The target is zinc D-Ala-D-Ala carboxypeptidase.

Target sequence: MNTAHFKEKEFACKCCGETKPNSELMAVLQLVRLHFNKPVVITSSYRCQKHNKAVGGASKSKHLEGIAADIQVKDIEPMEVYHLLDSIFPNHYGIGSYKTFTHIDVRPTKARW

Starting binder sequence: QERLRRILERRERALEILLKFLKERGRKEIYKRFVEEMEDLGEEIEKLGSHRVAVAMLQVMITIIFKSFSKEDREKLEKKYGITEEKVERILKQ

A model of the two together, with the target as the first chain:
């Protein structure tokens, strides 16, 4: 599963290369790419159980479900990416802002941090 | 879901007019970019169980295109197609 701006391999687990493609997540990332018109780097997306544990991820992390991505947008602060997503999806998804990246997951509920 | 479909249809119609105007104004690069994005979006709508992301994508596209217009362009757009800043705001507030 590929889009105009993203390849399935960009979402693969960094330790094993396994993927769990999710079309809704990819579409949300295409929106971010379209809005800023800047490269979007996926620093972490799907994590297998082994990798999630190795990086200290939570046991119920949305990265395990293949519906989450940690992203960086070139020359755009993580908080600005957070605000875009929160503004467009005020009642949906998990969105978090960190010092070096923004987390987005397409969970069926709303979560912010 | 019926509400999202109506929003989708209204935003699609607005975008089609804006794309036609871009072409008339010789804005070939931005026109080609957004025609390709609209075609990709059409394929994704068939795959998605919800129109939420599609409606949001159209909002982003309309916003970017409208902001790209000079004052002269906006005046001509309004005169020829009846699309004002206020109308765009109403379409996007849905």
């Amino acid at each position: 599963m590929n889009t105009a701006h993203f390849k399935e391999k960009e979402f693969a687990c960094k330790c094993c290369g396994e993927t769990k493609p999710n079309s809704e997540l990819m579409a949300v990332l295409q929106l971010v790419r379209l809005h800023f018109n800047k490269p979007v780097v996926i620093t972490s997306s799907y994590r297998c159980q082994k990798h999630n544990k190795a990086v200290g991820g939570a046991s119920k992390s949305k990265h395990l479900e293949g519906i989450a991505a940690d992203i960086q947008v070139k020359d755009i602060e993580p908080m600005e990416v957070y605000h875009l997503l929160d503004s467009i999806f005020p009642n949906h998804y998990g969105i978090g802002s960190y010092k070096t990246f923004t987390h987005i997951d397409v969970r069926p509920t709303k979560a912010r941090w | 879901q019926e509400r999202l479909r109506r929003i989708l249809e209204r935003r699609e119609r607005a975008l089609e007019i804006l794309l036609k105007f871009l072409k008339e104004r010789g804005r070939k690069e931005i026109y080609k970019r957004f025609v390709e994005e609209m075609e990709d979006l059409g394929e994704e709508i068939e795959k998605l169980g919800s129109h939420r992301v599609a409606v949001a994508m159209l909002q982003v596209m309309i916003t970017i295109i409208f902001k790209s217009f000079s004052k002269e362009d906006r005046e001509k757009l309004e005169k020829k197609y009846g699309i004002t800043e206020e109308k765009v705001e109403r379409i996007l507030k849905q």

Every structure and every change in binding described here is a computational prediction, and none has been confirmed by measurement.

Once A56I is introduced, the binder is predicted to become a much weaker binder. A56 sits on the binder's third helix with its methyl group against the target's F89. With isoleucine there, the complex can no longer be modelled reliably, which suggests too little room for a branched side chain. The starting design remains the baseline.

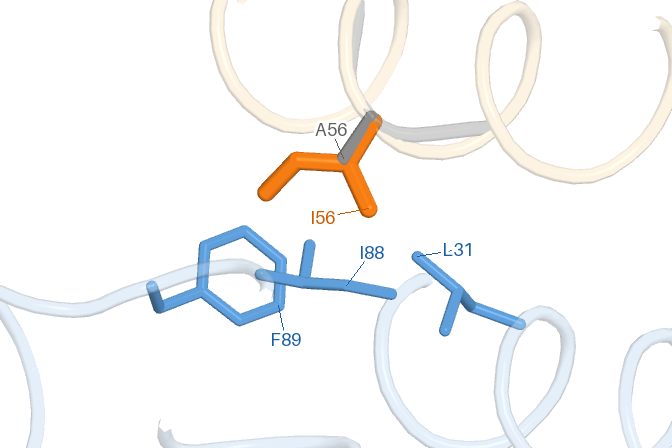
A56I laid onto the baseline pose near target L31, I88 and F89, with the old side chain in gray, the new one in orange and target residues in blue. Only one of the repeated predictions is pictured each time, with dashes for its possible hydrogen bonds; only those that persist from model to model count as bonds in the text.

With A56V, the modelled interaction with the target weakens sharply. Valine adds just two methyl groups to the alanine that meets target F89, yet the binder again fails to settle into a credible position. The fit here appears to be very close, and the baseline keeps its alanine.

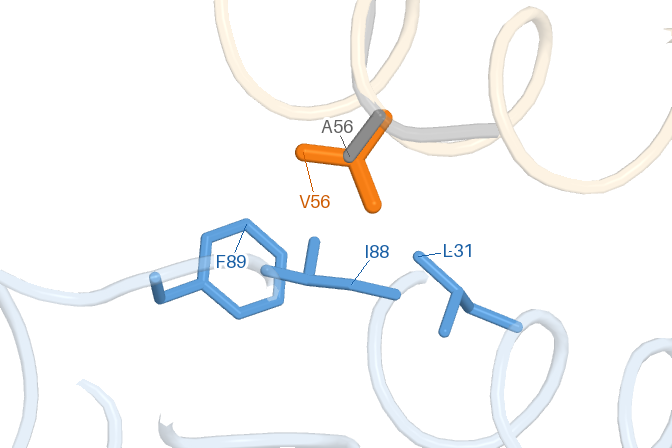
A56V laid onto the baseline pose beside target L31, I88 and F89.

When it comes to A56L, predicted binding gets much worse. Leucine branches farther from the backbone than valine or isoleucine, but it too leaves the binder's placement unresolved. The likely common problem is therefore bulk next to target F89, wherever the branch falls.

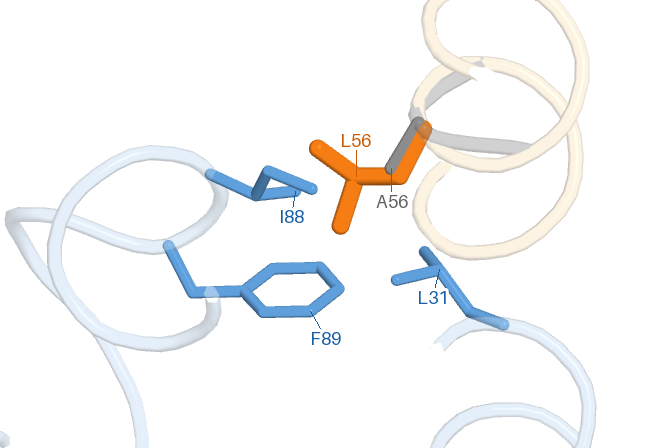
A56L superposed on the baseline pose, with target L31, I88 and F89.

R33E probably impairs binding. R33, on the binder's second helix, hydrogen bonds to the backbone of target L34. Glutamate is shorter, carries the opposite charge and cannot donate a hydrogen bond to a carbonyl. The variant gives no dependable model of the complex, plausibly for want of that anchor, so R33 stays.

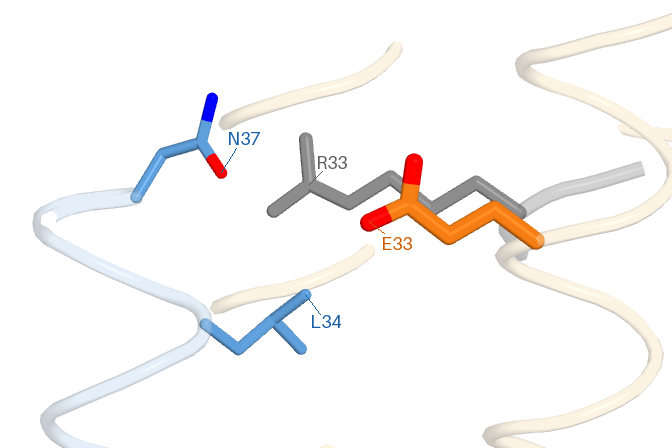
R33E with target L34 and N37.

For the Y31V variant, binding is expected to increase greatly relative to the baseline. Neither tyrosine nor valine at this second-helix position makes lasting contact with the target, but the interface shifts. Binder L41 now meets target A27 and Q30, and binder A56 reaches I88. Meanwhile, binder F34 leaves target L34, and binder R52 loses its contact with F89 and its hydrogen bond to Y93. I would infer that the smaller side chain changes how the binder's helices settle together. Y31V joins the baseline.

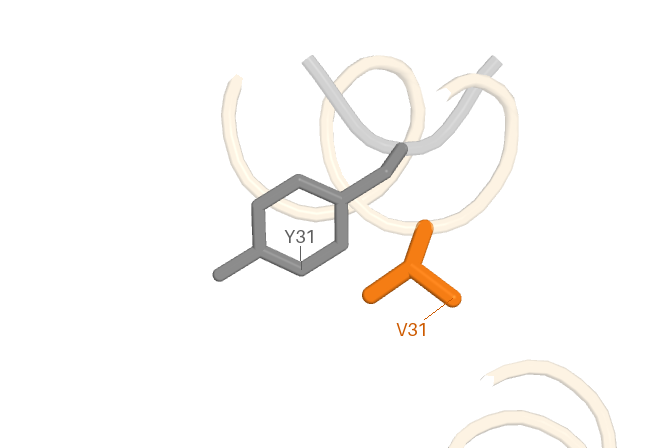
Y31V, with no target residue close enough to be drawn.

Once D40Y is introduced, the binder is predicted to hold the target more weakly. D40, on the second helix, only grazes target A4, whereas the tyrosine lies against target T3, A27 and Q30. Its binder neighbour L41, however, loses contact with A27. The ring may simply take over space that the leucine was using well, and the substitution is dropped.

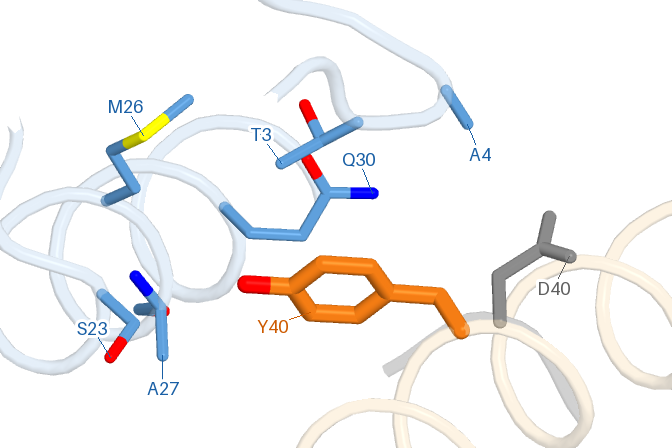
D40Y among target T3, A4, S23, M26, A27 and Q30.

With M38E, the computed interaction weakens greatly. Neither side chain at this second-helix position engages the target consistently. Binder R33 gains target N37, and binder R52 recovers F89 and its hydrogen bond to Y93. But binder A56 and Q59 both come away from target I88, and Q59 loses a hydrogen bond to S87. A charge in place of methionine may disturb the binder's own hydrophobic packing and shift the third helix. The baseline retains M38.

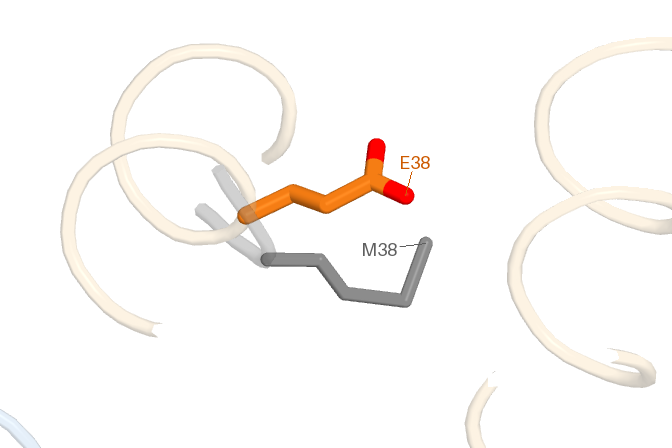
M38E, which has no target residue near enough to show.

As for A56F, predicted binding gets far worse. In the current baseline, A56 nestles against both I88 and F89 of the target, and with phenylalanine no trustworthy binding arrangement emerges. An aromatic ring might seem a natural partner for F89, but like the three aliphatic replacements it probably holds the helix off the surface.

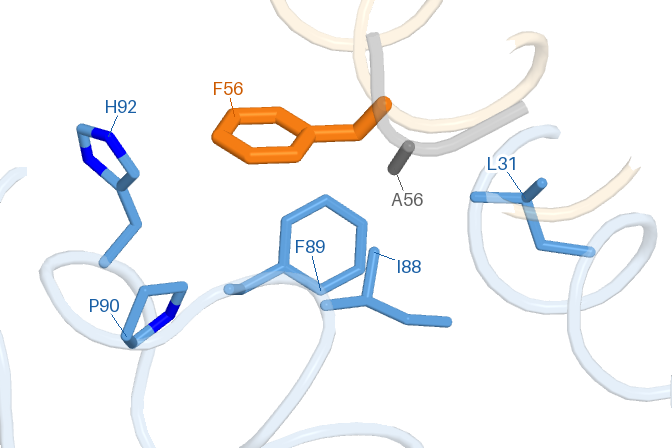
A56F beside target L31, I88, F89, P90 and H92.

V53A probably impairs binding severely. V53, on the binder's third helix, lightly brushes target E24, A27, L31, F89 and Y93, and trimming it to alanine leaves the binder without a well-defined position on the target. Although each contact is slight, the valine may plug the space among these residues, where alanine would leave a cavity. V53 is kept.

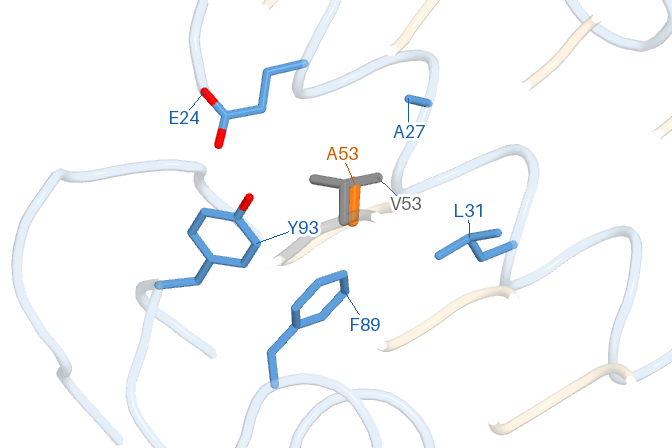
V53A laid onto the baseline pose amid target E24, A27, L31, F89 and Y93.

In the Q94R variant, binding is expected to fall far below the baseline. Q94, the binder's C-terminal residue, lies outside the helices, resting on target P90 and hydrogen bonding to the backbone of I88. Arginine keeps the P90 contact but loses the hydrogen bond. The shorter, neutral amide seems better matched to this target loop, and it stays.

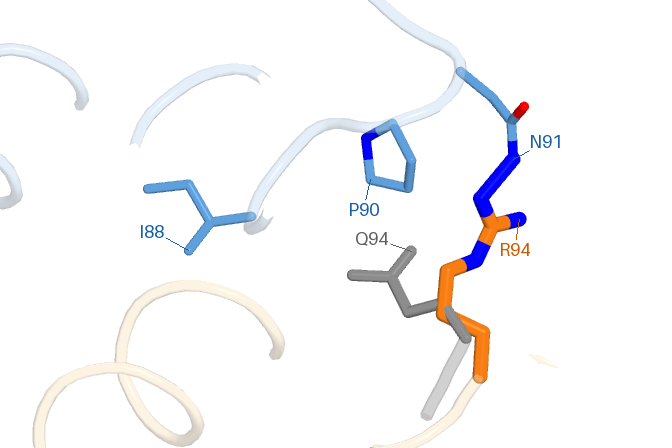
Q94R next to target I88, P90 and N91.

Once K28E is introduced, the binder is predicted to become a tighter binder. This second-helix position has no persistent contact with the target as either lysine or glutamate, and the interface shows no other change, so the contacts do not explain the gain. A negative charge near the start of a helix can stabilize it, though that is conjecture here. K28E is carried forward alongside Y31V.

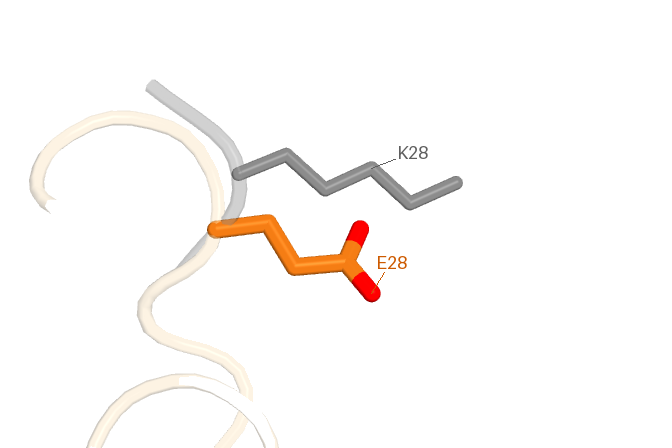
K28E, with no target residue within drawing distance.

With L41I, the modelled interaction weakens markedly. Both isomers touch target Q30 from the second helix, but with isoleucine, binder E44 loses its hydrogen bond to that same glutamine. Binder E37 gains a hydrogen bond to target H5, and binder D40 settles against A4 and bonds to its backbone. Branching close to the backbone may nudge the helix toward the target's N-terminal loop, in an apparently poor exchange. The baseline keeps L41.

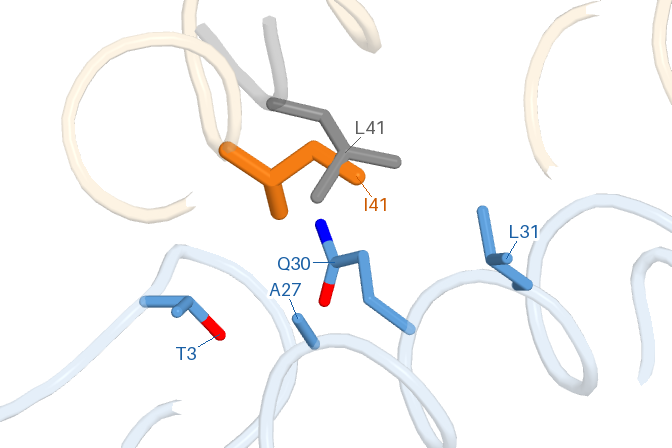
L41I with target T3, A27, Q30 and L31.

When it comes to F34M, predicted binding gets better. Binder F34, on the second helix, has had no stable target contact since Y31V, and methionine makes none either. The difference appears next door, where binder R33 regains its hydrogen bond to the backbone of target L34. A flexible side chain that is still hydrophobic may let this stretch of helix sit more comfortably. F34M enters the baseline.

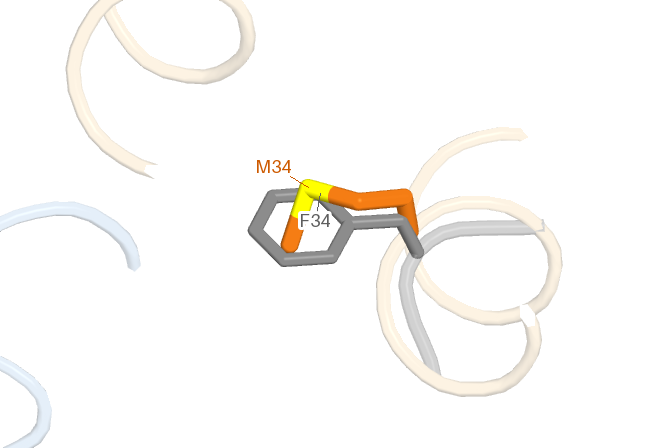
F34M, with no target residue close enough to appear.

Q59V probably impairs binding. From the third helix, Q59 hydrogen bonds to target S87 and lies along I88. Valine cannot make that bond and only skims I88. Binder Q94 also loses its hold on the I88 backbone and on P90, although binder R52 gains a hydrogen bond to target Y93. Glutamine's reach and polar tip seem to secure this edge of the interface, so Q59 remains.

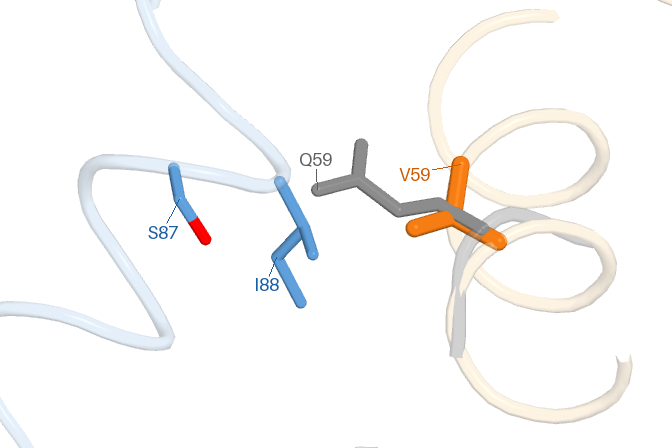
Q59V beside target S87 and I88.

For the M57Q variant, binding is expected to decrease greatly relative to the baseline. M57, on the third helix, rests against target L31, and glutamine preserves that contact. Binder E44 moves from target T3 to M1 and gives up its hydrogen bond to Q30, which bonds to binder D40 instead. The likeliest cost is placing a polar amide against a leucine, where it is poorly compensated for the water it sheds. M57 is retained.

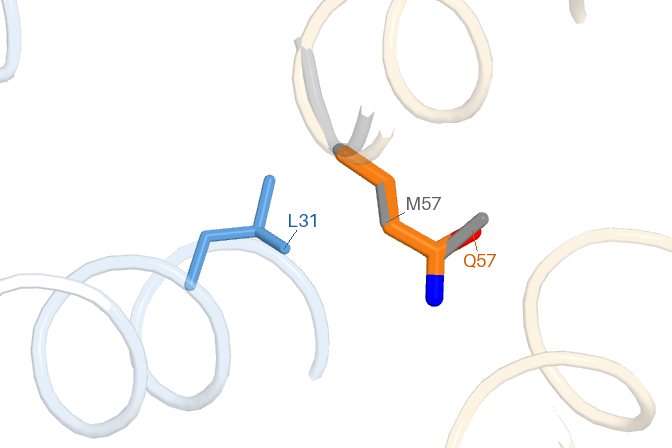
M57Q against target L31.

Once V60M is introduced, the binder is predicted to become a far weaker binder. V60, a turn farther along the third helix, fits against target L34, H35 and I88. Methionine keeps all of these and adds L31, but binder A56 loses I88, and binder E44 loses both T3 and its hydrogen bond to Q30. The longer side chain may wedge the surfaces apart, and the baseline keeps valine.

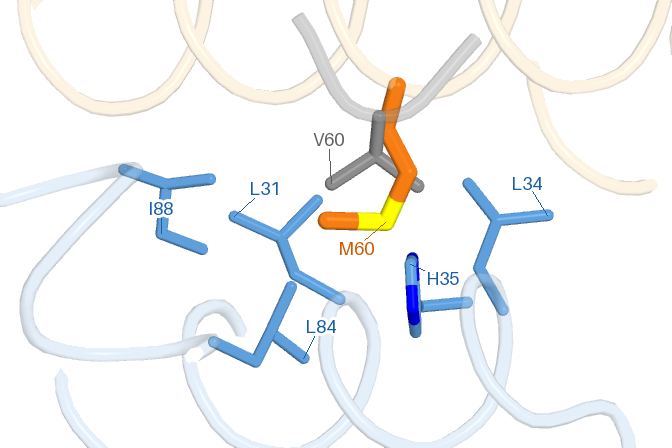
V60M among target L31, L34, H35, L84 and I88.

With R52E, the computed interaction with the target weakens. R52, on the third helix, forms a salt bridge with target E24 and lies against F89, H92 and Y93. Glutamate retains only H92, and binder E44 again loses target T3 and Q30. The reversal presumably turns attraction to E24 into repulsion, while giving up the long side chain that suits the aromatic rings. R52 stays.

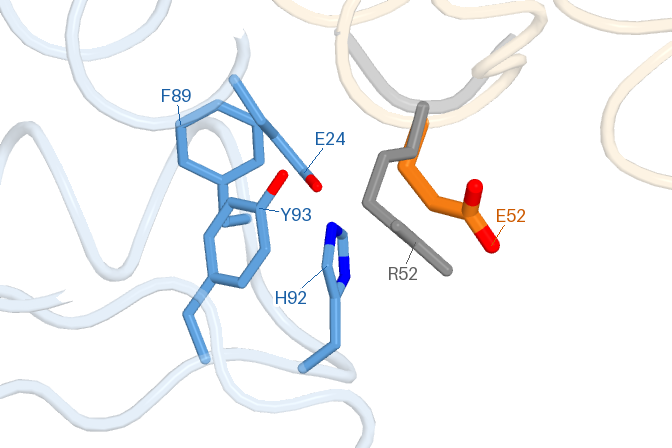
R52E with target E24, F89, H92 and Y93.

The best design of the run combines Y31V, K28E and F34M. It is predicted to bind far better than the starting design, and its interface is modelled with confidence.

Final binder sequence: QERLRRILERRERALEILLKFLKERGREEIVKRMVEEMEDLGEEIEKLGSHRVAVAMLQVMITIIFKSFSKEDREKLEKKYGITEEKVERILKQ

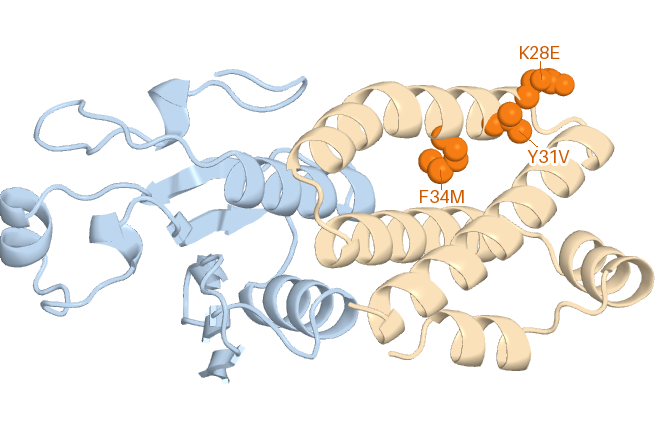
The final complex, with the target in pale blue, the binder in pale orange and the side chains that differ from the start as orange spheres.

Against this target, the predictions favor a closely fitted hydrophobic face on the binder's third helix, covering target L31, L34, I88 and F89. That means alanine at binder position 56, valine at 53 and 60, and a nonpolar methionine at 57. On the second helix, leucine is preferred to isoleucine at 41, beside target Q30 and L31. Binder I64 and E37 on target L34, and L48 on S23 and E24, complete the surface but were not varied.

Around that centre, the predictions favor polar side chains with the reach and charge to meet specific partners: binder R52 for target E24 and the neighbouring aromatic rings, R33 for the L34 backbone, Q59 for S87 and Q94 for the I88 backbone. The hydrogen bond from binder E44 to target Q30 also looks worth preserving, since several variants with weaker predicted binding lose it, though E44 itself was never substituted.

The models argue against extra bulk at binder positions 40, 56 and 60, a smaller residue at 53, polarity at 38 or 57, acidic residues at 33 or 52, and replacements that forfeit the hydrogen bonds at 59 and 94. Touching more of the target is no guarantee of better predicted binding. All the predicted gains come from E28, V31 and M34, which make no lasting target contact themselves and may instead help the binder present the interface it already has.